Shaping a nanobody against an OmpR/PhoB-type domain

The starting design is a 125-residue nanobody that meets its target, an OmpR/PhoB-type domain-containing protein from Streptomyces, with all three CDR loops. Every structure and outcome here comes from computation, and none from experiment.

Target sequence: MSTGTAALRLVRLPVAAGAAGEGVHVDRERRTVHVDGTELDVTYLEFELLAHFVERPHRVHTREQLVARVWGYGQHVGDGRTVDVHVARLRRKLGPRHRSRIVTVRRVGYKYVP

Starting nanobody: QVQLQESGGGLVQAGGSLRLSCAASGGTSSLVFMGWFRQAPGKEREFVAASDLIHGSTYYADSVRGRFTISRDNAKNTVYLEMNSLKPEDTAVYYCAAQGPDGSSFRRTSGYTFWGQGTQVTVSS

The predicted pose of the binder on its target:
Amino acid sequence: MSTGTAALRLVRLPVAAGAAGEGVHVDRERRTVHVDGTELDVTYLEFELLAHFVERPHRVHTREQLVARVWGYGQHVGDGRTVDVHVARLRRKLGPRHRSRIVTVRRVGYKYVP
Amino acid sequence: QVQLQESGGGLVQAGGSLRLSCAASGGTSSLVFMGWFRQAPGKEREFVAASDLIHGSTYYADSVRGRFTISRDNAKNTVYLEMNSLKPEDTAVYYCAAQGPDGSSFRRTSGYTFWGQGTQVTVSS
């Protein structure tokens, strides 16, 4: 029979030992992004673009596909240059540890590597 | 440009209800969020509720969840805040706010470009 404090500490020591604080985490219900446990301040379209990437890892998206699926869904105006600008903003916000998760596929588009 | 007009504030007894309205006009097609903030005397403006105008999702501060409901009338570019089970702590000036697609977090005042003039809500004990 464990005394409460010691047992709770042991249970809580493995708390989130895997993933709670590390990496890039997108929560669509709360519309939040956390990078290494810290909430990231993103615009509406930055959120939508990052969520689209995170939900479809390793898939190559052309700029035209991203325009259609991310900008077109909300009836926002955009083109391939708009995609490039938002990818640059996301990479900057993700920081040096995680910007490489968004990979440029030369002459095709972008993919996300978790 | 976008102009926001609140209405519906007033004096109400604790436990009572009020419904606030916010009508948006001018250039509203680019808006992605509309929401409500409040400011009690001597305090900073704080998030209350917001509606995602594209996906339809709604969001609430923990202090009001379950008591307040945000909704909208798509045809009129109007959002509403139904406030139930009001408490003296809800006393504040309530501001409507709106955000375009380049605005930052919908939970922060800095994410909103357009603001109404505010409507006073006073909850007496």
């Amino acid at each position: 029979m464990s005394t409460g404090t010691a047992a709770l500490r042991l249970v809580r020591l493995p708390v989130a030992a895997g993933a709670a604080g590390e990496g890039v985490h997108v929560d669509r219900e709360r519309r939040t992004v956390h990078v290494d446990g810290t909430e990231l301040d993103v615009t509406y379209l930055e959120f939508e673009l990052l969520a689209h990437f995170v939900e479809r890892p390793h898939r190559v998206h052309t700029r035209e596909q991203l325009v259609a699926r991310v900008w077109g869904y909300g009836q926002h105006v955009g083109d391939g240059r708009t995609v490039d600008v938002h990818v640059a903003r996301l990479r900057r916000k993700l920081g040096p540890r995680h910007r490489s998760r968004i990979v440029t596929v030369r002459r095709v588009g972008y993919k996300y590597v978790p | 440009q976008v102009q926001l007009q609140e209405s519906g504030g007033g004096l109400v007894q604790a436990g009572g209800s009020l419904r606030l309205s916010c009508a948006a006009s001018g250039g509203t097609s680019s808006l992605v969020f509309m929401g409500w903030f409040r400011q009690a005397p001597g305090k900073e403006r704080e998030f209350v509720a917001a509606s995602d105008l594209i996906h339809g999702s709604t969001y609430y501060a923990d202090s009001v969840r379950g008591r307040f409901t945000i909704s909208r009338d798509n045809a009129k570019n109007t959002v509403y805040l139904e406030m139930n089970s009001l408490k003296p702590e809800d006393t504040a000036v309530y501001y409507c706010a709106a955000q375009g697609p380049d605005g930052s977090s919908f939970r922060r005042t800095s994410g909103y470009t357009f603001w109404g003039q505010g409507t006073q809500v006073t909850v007496s004990s």

Residues are numbered sequentially along each chain, without an antibody numbering scheme. The binder's Val32 and Phe33 in CDR1, and Asp52, Ile54 and His55 in CDR2, gather around the target's helical Tyr44. Binder Asp52 also forms a salt bridge with target Arg31, on a strand. CDR3 runs past target Asp41 and Leu45 and reaches Arg89. Each variant is made from the working design, the best so far, and compared with it.

What happens with proline in place of Phe106, a CDR3 residue resting against target Arg31?

Prediction: The variant ranks lower. Proline still meets Arg31, but binder Ser105 loses its backbone hydrogen bond to target Asp41, among other rearrangements. Proline's restricted backbone may bend the loop unfavorably.

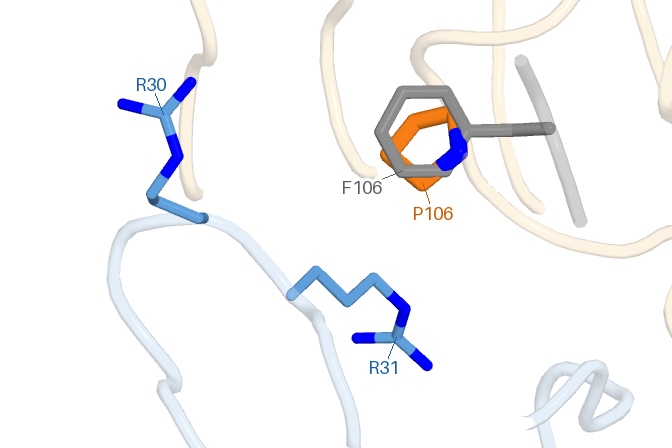
Proline in place of Phe106 near target Arg30 and Arg31, with the old side chain gray, the new one orange and target residues blue. These views use one predicted model apiece and draw its polar contacts as dashes; the text counts only contacts that most of the models share.

What about isoleucine in place of Tyr59, which lies against target Arg30 and Arg31 from CDR2, plus tyrosine in place of Asp102, the CDR3 partner of target Arg89?

Prediction: Predicted affinity decreases sharply. Ile59 only grazes target Glu29 and Arg30, while Tyr102 trades a salt bridge for contact with target Leu45. Either loss could be responsible.

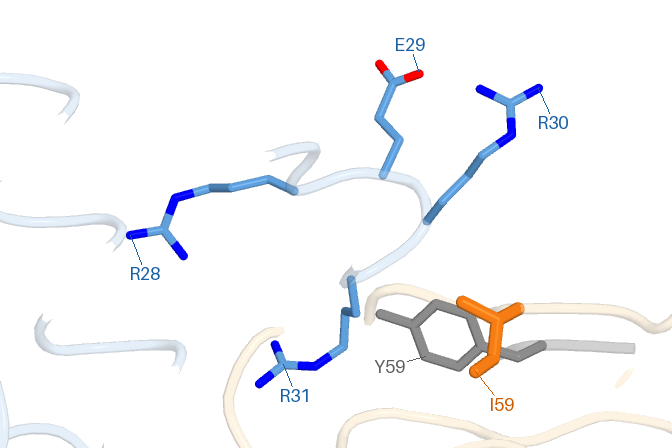
Isoleucine in place of Tyr59, with target residues Arg28 through Arg31.

How does tryptophan fare in place of Tyr59, beside the same target arginines?

Prediction: The calculation disfavors it. Tryptophan keeps the Arg31 contact and hydrogen bonds to the backbone of target Glu29, but no longer lies against Arg30. The larger ring seems a poorer fit.

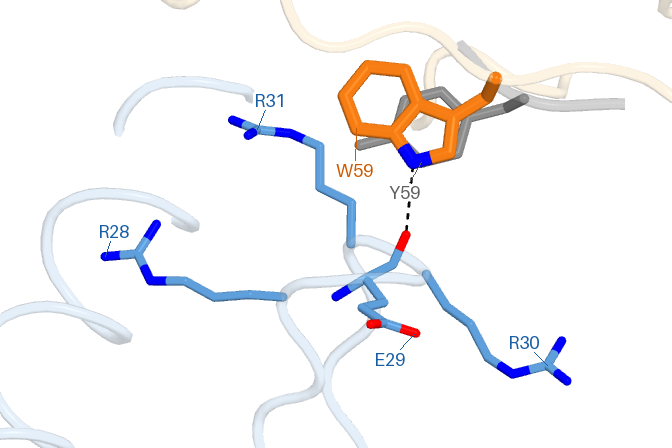
Tryptophan in place of Tyr59, with target residues Arg28 through Arg31.

Phe33 touches target Arg31 and Tyr44, and Phe106 touches Arg31. What follows from isoleucine in place of Phe33 and proline in place of Phe106?

Prediction: A weaker binder is expected. Ile33 reaches only Tyr44, binder Ile54 loses contact with that ring, and the binder's Ser105 bond to target Asp41 disappears again. Since proline alone is disfavored, isoleucine's share is unclear.

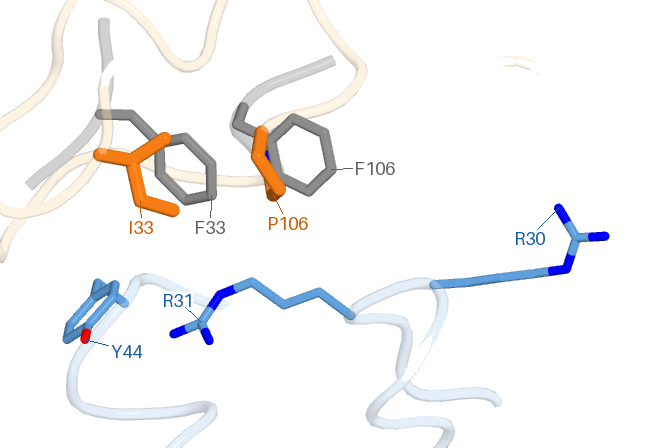
Isoleucine in place of Phe33 and proline in place of Phe106, with target Arg30, Arg31 and Tyr44.

His55 hydrogen bonds to target Tyr44 and Glu48 and leans on Tyr73. What if phenylalanine goes in place of both His55 and Tyr59, the ring against target Arg30 and Arg31?

Prediction: This pair ranks lower. Phe59 keeps the arginine contacts and Phe55 touches both tyrosines, but the histidine's hydrogen bonds are gone. Leaving Glu48 without that partner is a plausible cost, though neither change is tested alone.

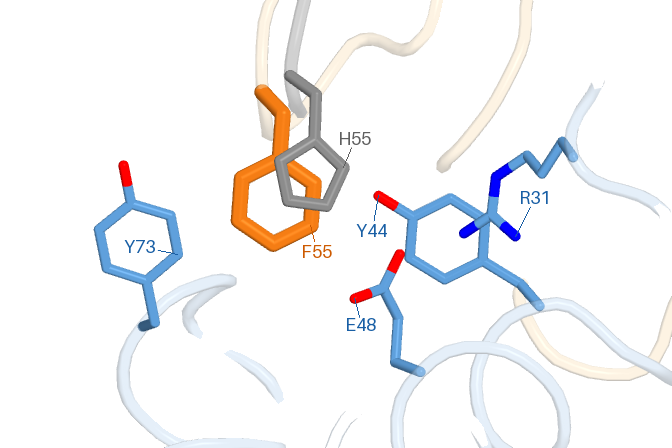
Phenylalanine in place of His55, with target Arg31, Tyr44, Glu48 and Tyr73.

What does glutamate do in place of Tyr59, next to target Arg30 and Arg31?

Prediction: The calculation strongly disfavors it. Glutamate forms no salt bridge and only brushes target Glu29 and Arg30. An arginine can lie flat against an aromatic ring, and that surface apparently matters more here than opposite charge.

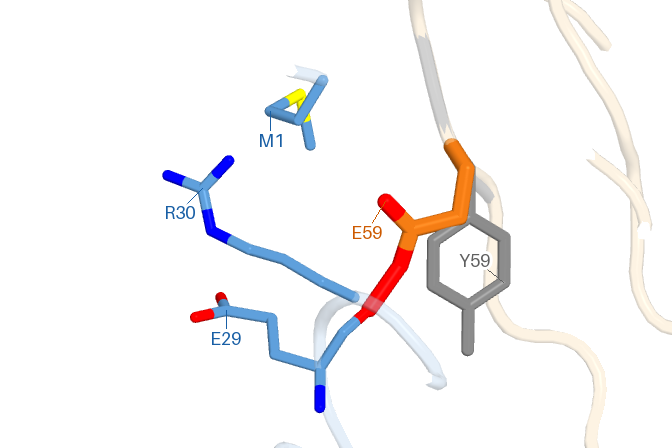
Glutamate in place of Tyr59 near target Glu29 and Arg30, with the old binder laid onto the new pose.

In CDR3, Phe106 contacts target Arg31 and Arg108 pairs with target Asp41. What comes of glutamate in place of Phe106 and tyrosine in place of Arg108?

Prediction: The variant ranks far lower. Its placement on the target is too uncertain to read contacts from. Removing a ring and a salt bridge together may leave CDR3 poorly anchored.

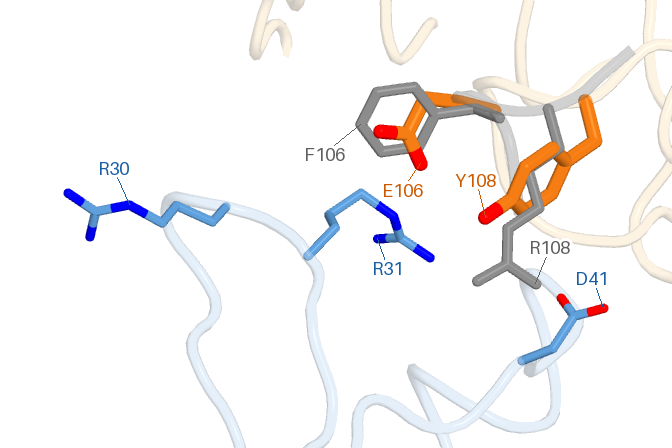
Glutamate in place of Phe106 and tyrosine in place of Arg108, with target Arg30, Arg31 and Asp41.

What is the effect of tryptophan in place of Phe33, which touches target Arg31 and Tyr44?

Prediction: Predicted affinity decreases. Tryptophan touches the same residues, so the contacts do not explain the drop.

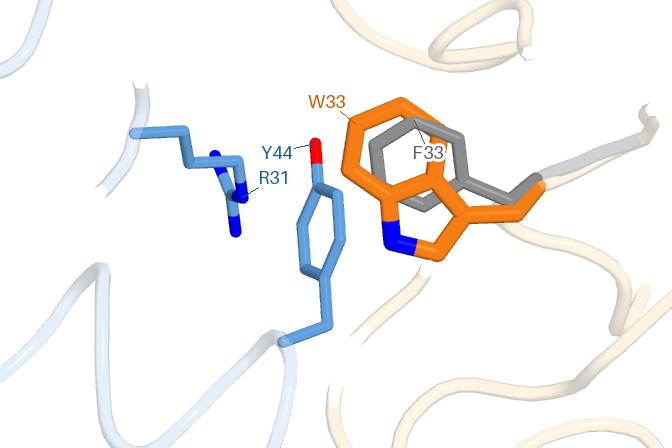
Tryptophan in place of Phe33 near target Arg31 and Tyr44, with the old binder laid onto the new pose.

Ile54 sits against target Tyr44 and Gly74, while Gly103 in CDR3 skims target Val42, Thr43 and Tyr44. What about methionine in place of Ile54 and tyrosine in place of Gly103?

Prediction: A much weaker binder is expected. Met54 meets Tyr44 and Tyr73, Tyr103 makes a backbone hydrogen bond with Tyr44, and binder Asp52 sits near the like-charged target Glu48. That repulsion or the loss of glycine's flexibility could contribute, but the changes cannot be separated.

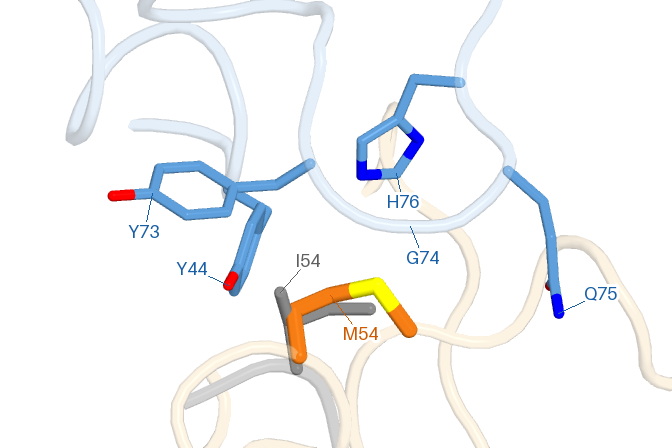
Methionine in place of Ile54, with target Tyr44 and Tyr73 through His76.

What results from tryptophan in place of His55, which bonds to target Tyr44 and Glu48, together with tyrosine in place of Arg108, the partner of target Asp41?

Prediction: The combination is disfavored by the calculation. Trp55 keeps the Tyr44 bond and the contact with target Tyr73 but loses Glu48, and Tyr108 finds no lasting partner. Both acidic target residues lose an interaction, which may explain the decline.

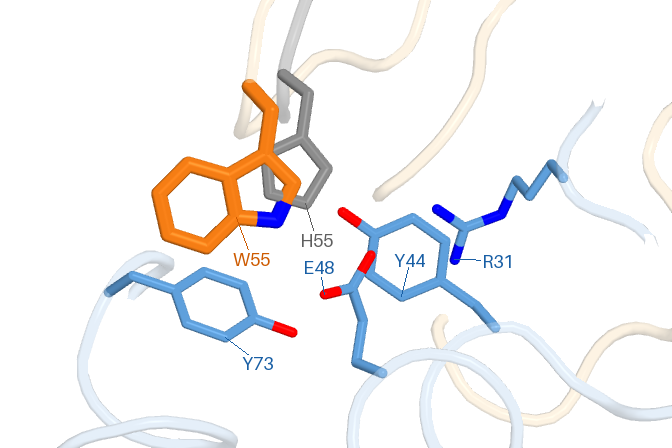
Tryptophan in place of His55, with target Arg31, Tyr44, Glu48 and Tyr73.

How does the design respond to alanine in place of Tyr59, the neighbor of target Arg30 and Arg31?

Prediction: It ranks far lower, and the modelled complex has no reliable arrangement. Every variant lacking an aromatic ring here falls steeply, while those keeping one fall less, suggesting that the ring is an anchor.

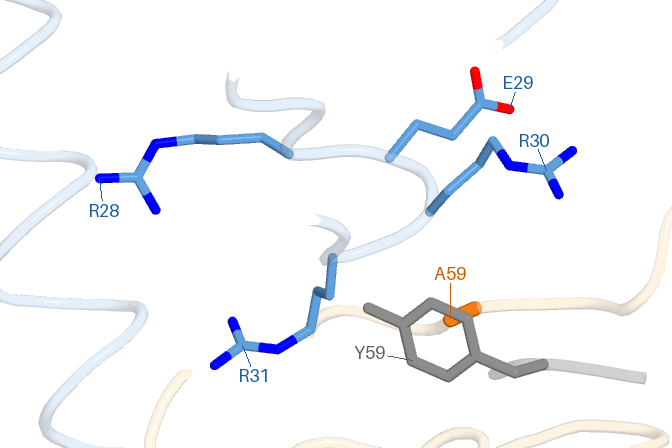
Alanine in place of Tyr59, with target residues Arg28 through Arg31.

Ile54 contacts target Tyr44 and Gly74, and His55 contacts target Tyr44, Glu48 and Tyr73. What happens with valine in place of Ile54 and arginine in place of His55?

Prediction: Predicted affinity increases, and both changes enter the working design. Val54 nestles against Tyr44 and Tyr73. Arg55 lies along Tyr73 and forms a salt bridge with Glu48, which may outweigh its closeness to the positive target Arg28 and Arg31. The gain belongs to the pair.

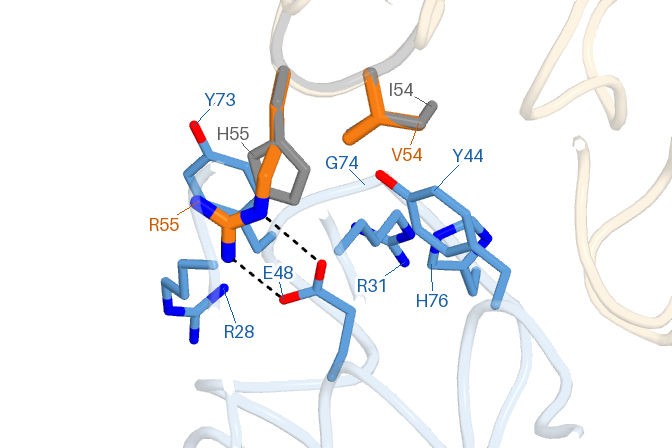
Valine in place of Ile54 and arginine in place of His55, with target residues including Tyr44, Glu48 and Tyr73.

In this working design, Asp102 only lightly touches target Thr43, His86 and Arg89. What does asparagine do in place of Asp102?

Prediction: The ranking is essentially unchanged, and aspartate stays. Asparagine remains in faint contact with Thr43 and Arg89, so the negative charge seems to add little in this setting.

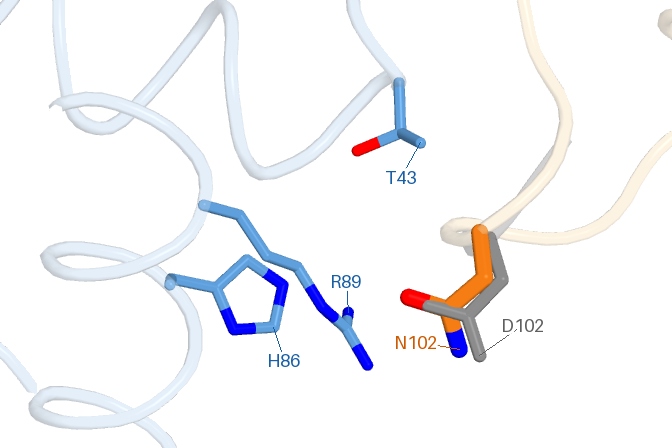
Asparagine in place of Asp102, with target Thr43, His86 and Arg89.

Val32 rests on target Tyr44, while Pro101 in CDR3 bonds to that residue's backbone and touches target Leu45. What about serine in place of Val32 and asparagine in place of Pro101?

Prediction: Predicted affinity falls steeply. Both side-chain contacts persist, but the backbone hydrogen bond is lost. Polar groups may suit this hydrophobic patch poorly, or the loop may need proline's rigidity.

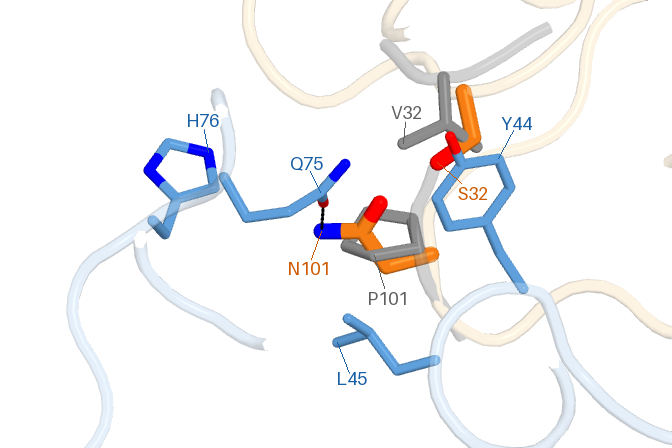
Serine in place of Val32 and asparagine in place of Pro101, with target Tyr44, Leu45, Gln75 and His76.

What follows from threonine in place of Arg55, which pairs with target Glu48 and lies along Tyr73?

Prediction: The variant is expected to be a much weaker binder. Threonine loses both partners and just grazes target Tyr44. This single change shows that the working design relies on Arg55, probably for its reach and charge.

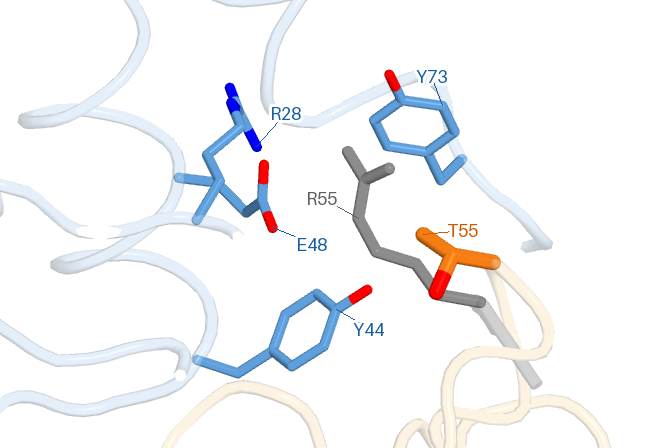
Threonine in place of Arg55, with target Arg28, Tyr44, Glu48 and Tyr73.

How does asparagine fare in place of Ser105, which has a backbone hydrogen bond with target Asp41?

Prediction: The calculation favors it, and Asn105 joins the working design. The same hydrogen bond remains, so the contacts offer no clear reason for the gain.

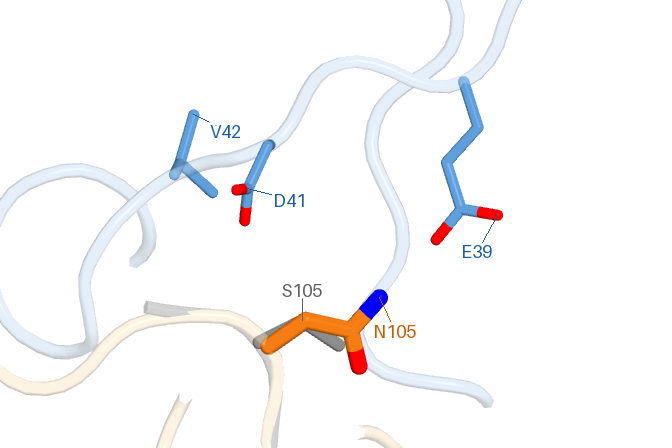
Asparagine in place of Ser105, with target Glu39, Asp41 and Val42.

The binder's Leu31 in CDR1 has no regular target contact, while Arg107 in CDR3 hydrogen bonds to the backbone of target Arg30. What comes of isoleucine in place of Leu31 and tyrosine in place of Arg107?

Prediction: The pair ranks far lower. Ile31 also lacks a partner, Tyr107 bonds to target Glu39 instead, and the binder shifts, losing the bond from its Asn105 to target Asp41. Arg107 may hold the loop in position, although an indirect effect of isoleucine cannot be excluded.

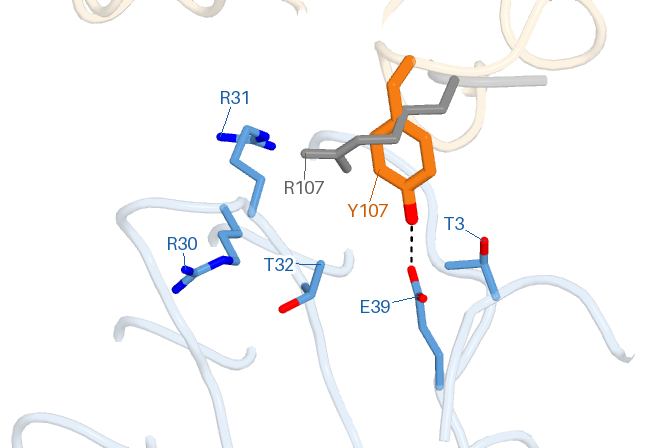
Tyrosine in place of Arg107, with target Arg30, Arg31, Thr32 and Glu39.

Val54 touches target Tyr44 and Tyr73, and Arg55 engages target Glu48 and Tyr73. What happens with phenylalanine in place of Val54 and asparagine in place of Arg55?

Prediction: The calculation strongly disfavors this variant. Both new residues make only glancing contacts, and the Glu48 salt bridge disappears. Binder Ser104 gains a hydrogen bond to target Asp41, but binder Pro101 loses a backbone bond to target Leu45. As with threonine, a short neutral residue at 55 probably costs much, while phenylalanine's part is unknown.

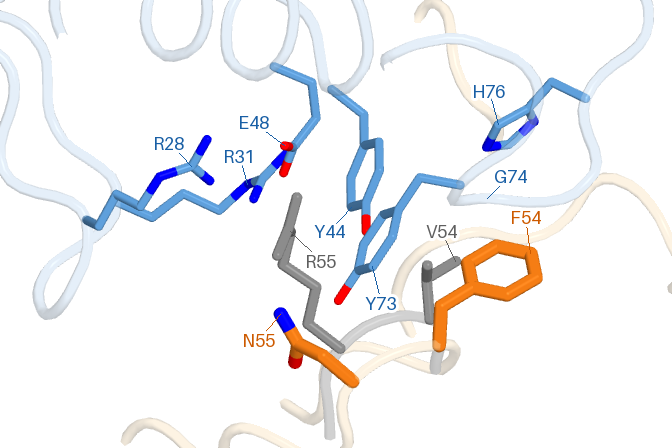
Phenylalanine in place of Val54 and asparagine in place of Arg55, with target residues including Tyr44, Glu48 and Tyr73.

The best design overall has valine in place of Ile54, arginine in place of His55 and asparagine in place of Ser105. It ranks higher than the start, and its interface is modelled with confidence.

Final sequence: QVQLQESGGGLVQAGGSLRLSCAASGGTSSLVFMGWFRQAPGKEREFVAASDLVRGSTYYADSVRGRFTISRDNAKNTVYLEMNSLKPEDTAVYYCAAQGPDGSNFRRTSGYTFWGQGTQVTVSS

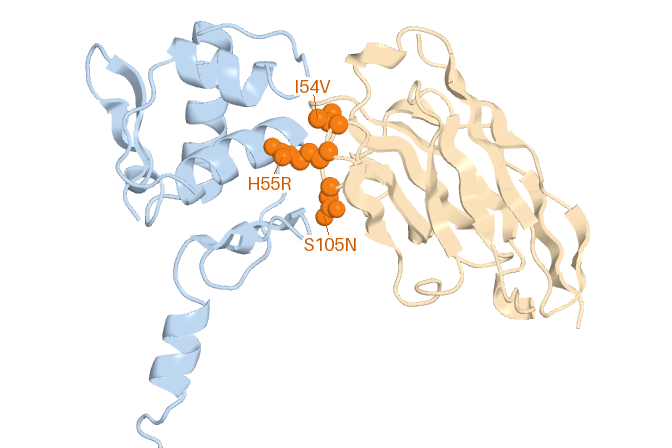
The whole final complex, with the target pale blue, the binder pale orange and the side chains that differ from the start as orange spheres.

The predictions favor a binder that surrounds target Tyr44 with moderately sized hydrophobic residues, here Val32, Phe33 and Val54, alongside Asp52, which bonds to target Tyr44 and Arg31. Binder position 55 does best with a long, positive side chain that reaches target Glu48 and lies along Tyr73. Position 59 calls for an aromatic ring against target Arg30 and Arg31, with tyrosine the preferred choice, and Phe106 adds further cover for Arg31.

In CDR3, the favored design relies on hydrogen bonds involving the backbone: Pro101 with target Tyr44 and Leu45, Gly103 with Tyr44, Asn105 with Asp41, and Arg107 with Arg30. Binder Asp102 pairs with target Arg89 in the final model, though asparagine does about as well where tested. The predictions argue against tryptophan at binder position 33 or 59, a nonaromatic residue at 59, a short neutral residue at 55, and proline at 106.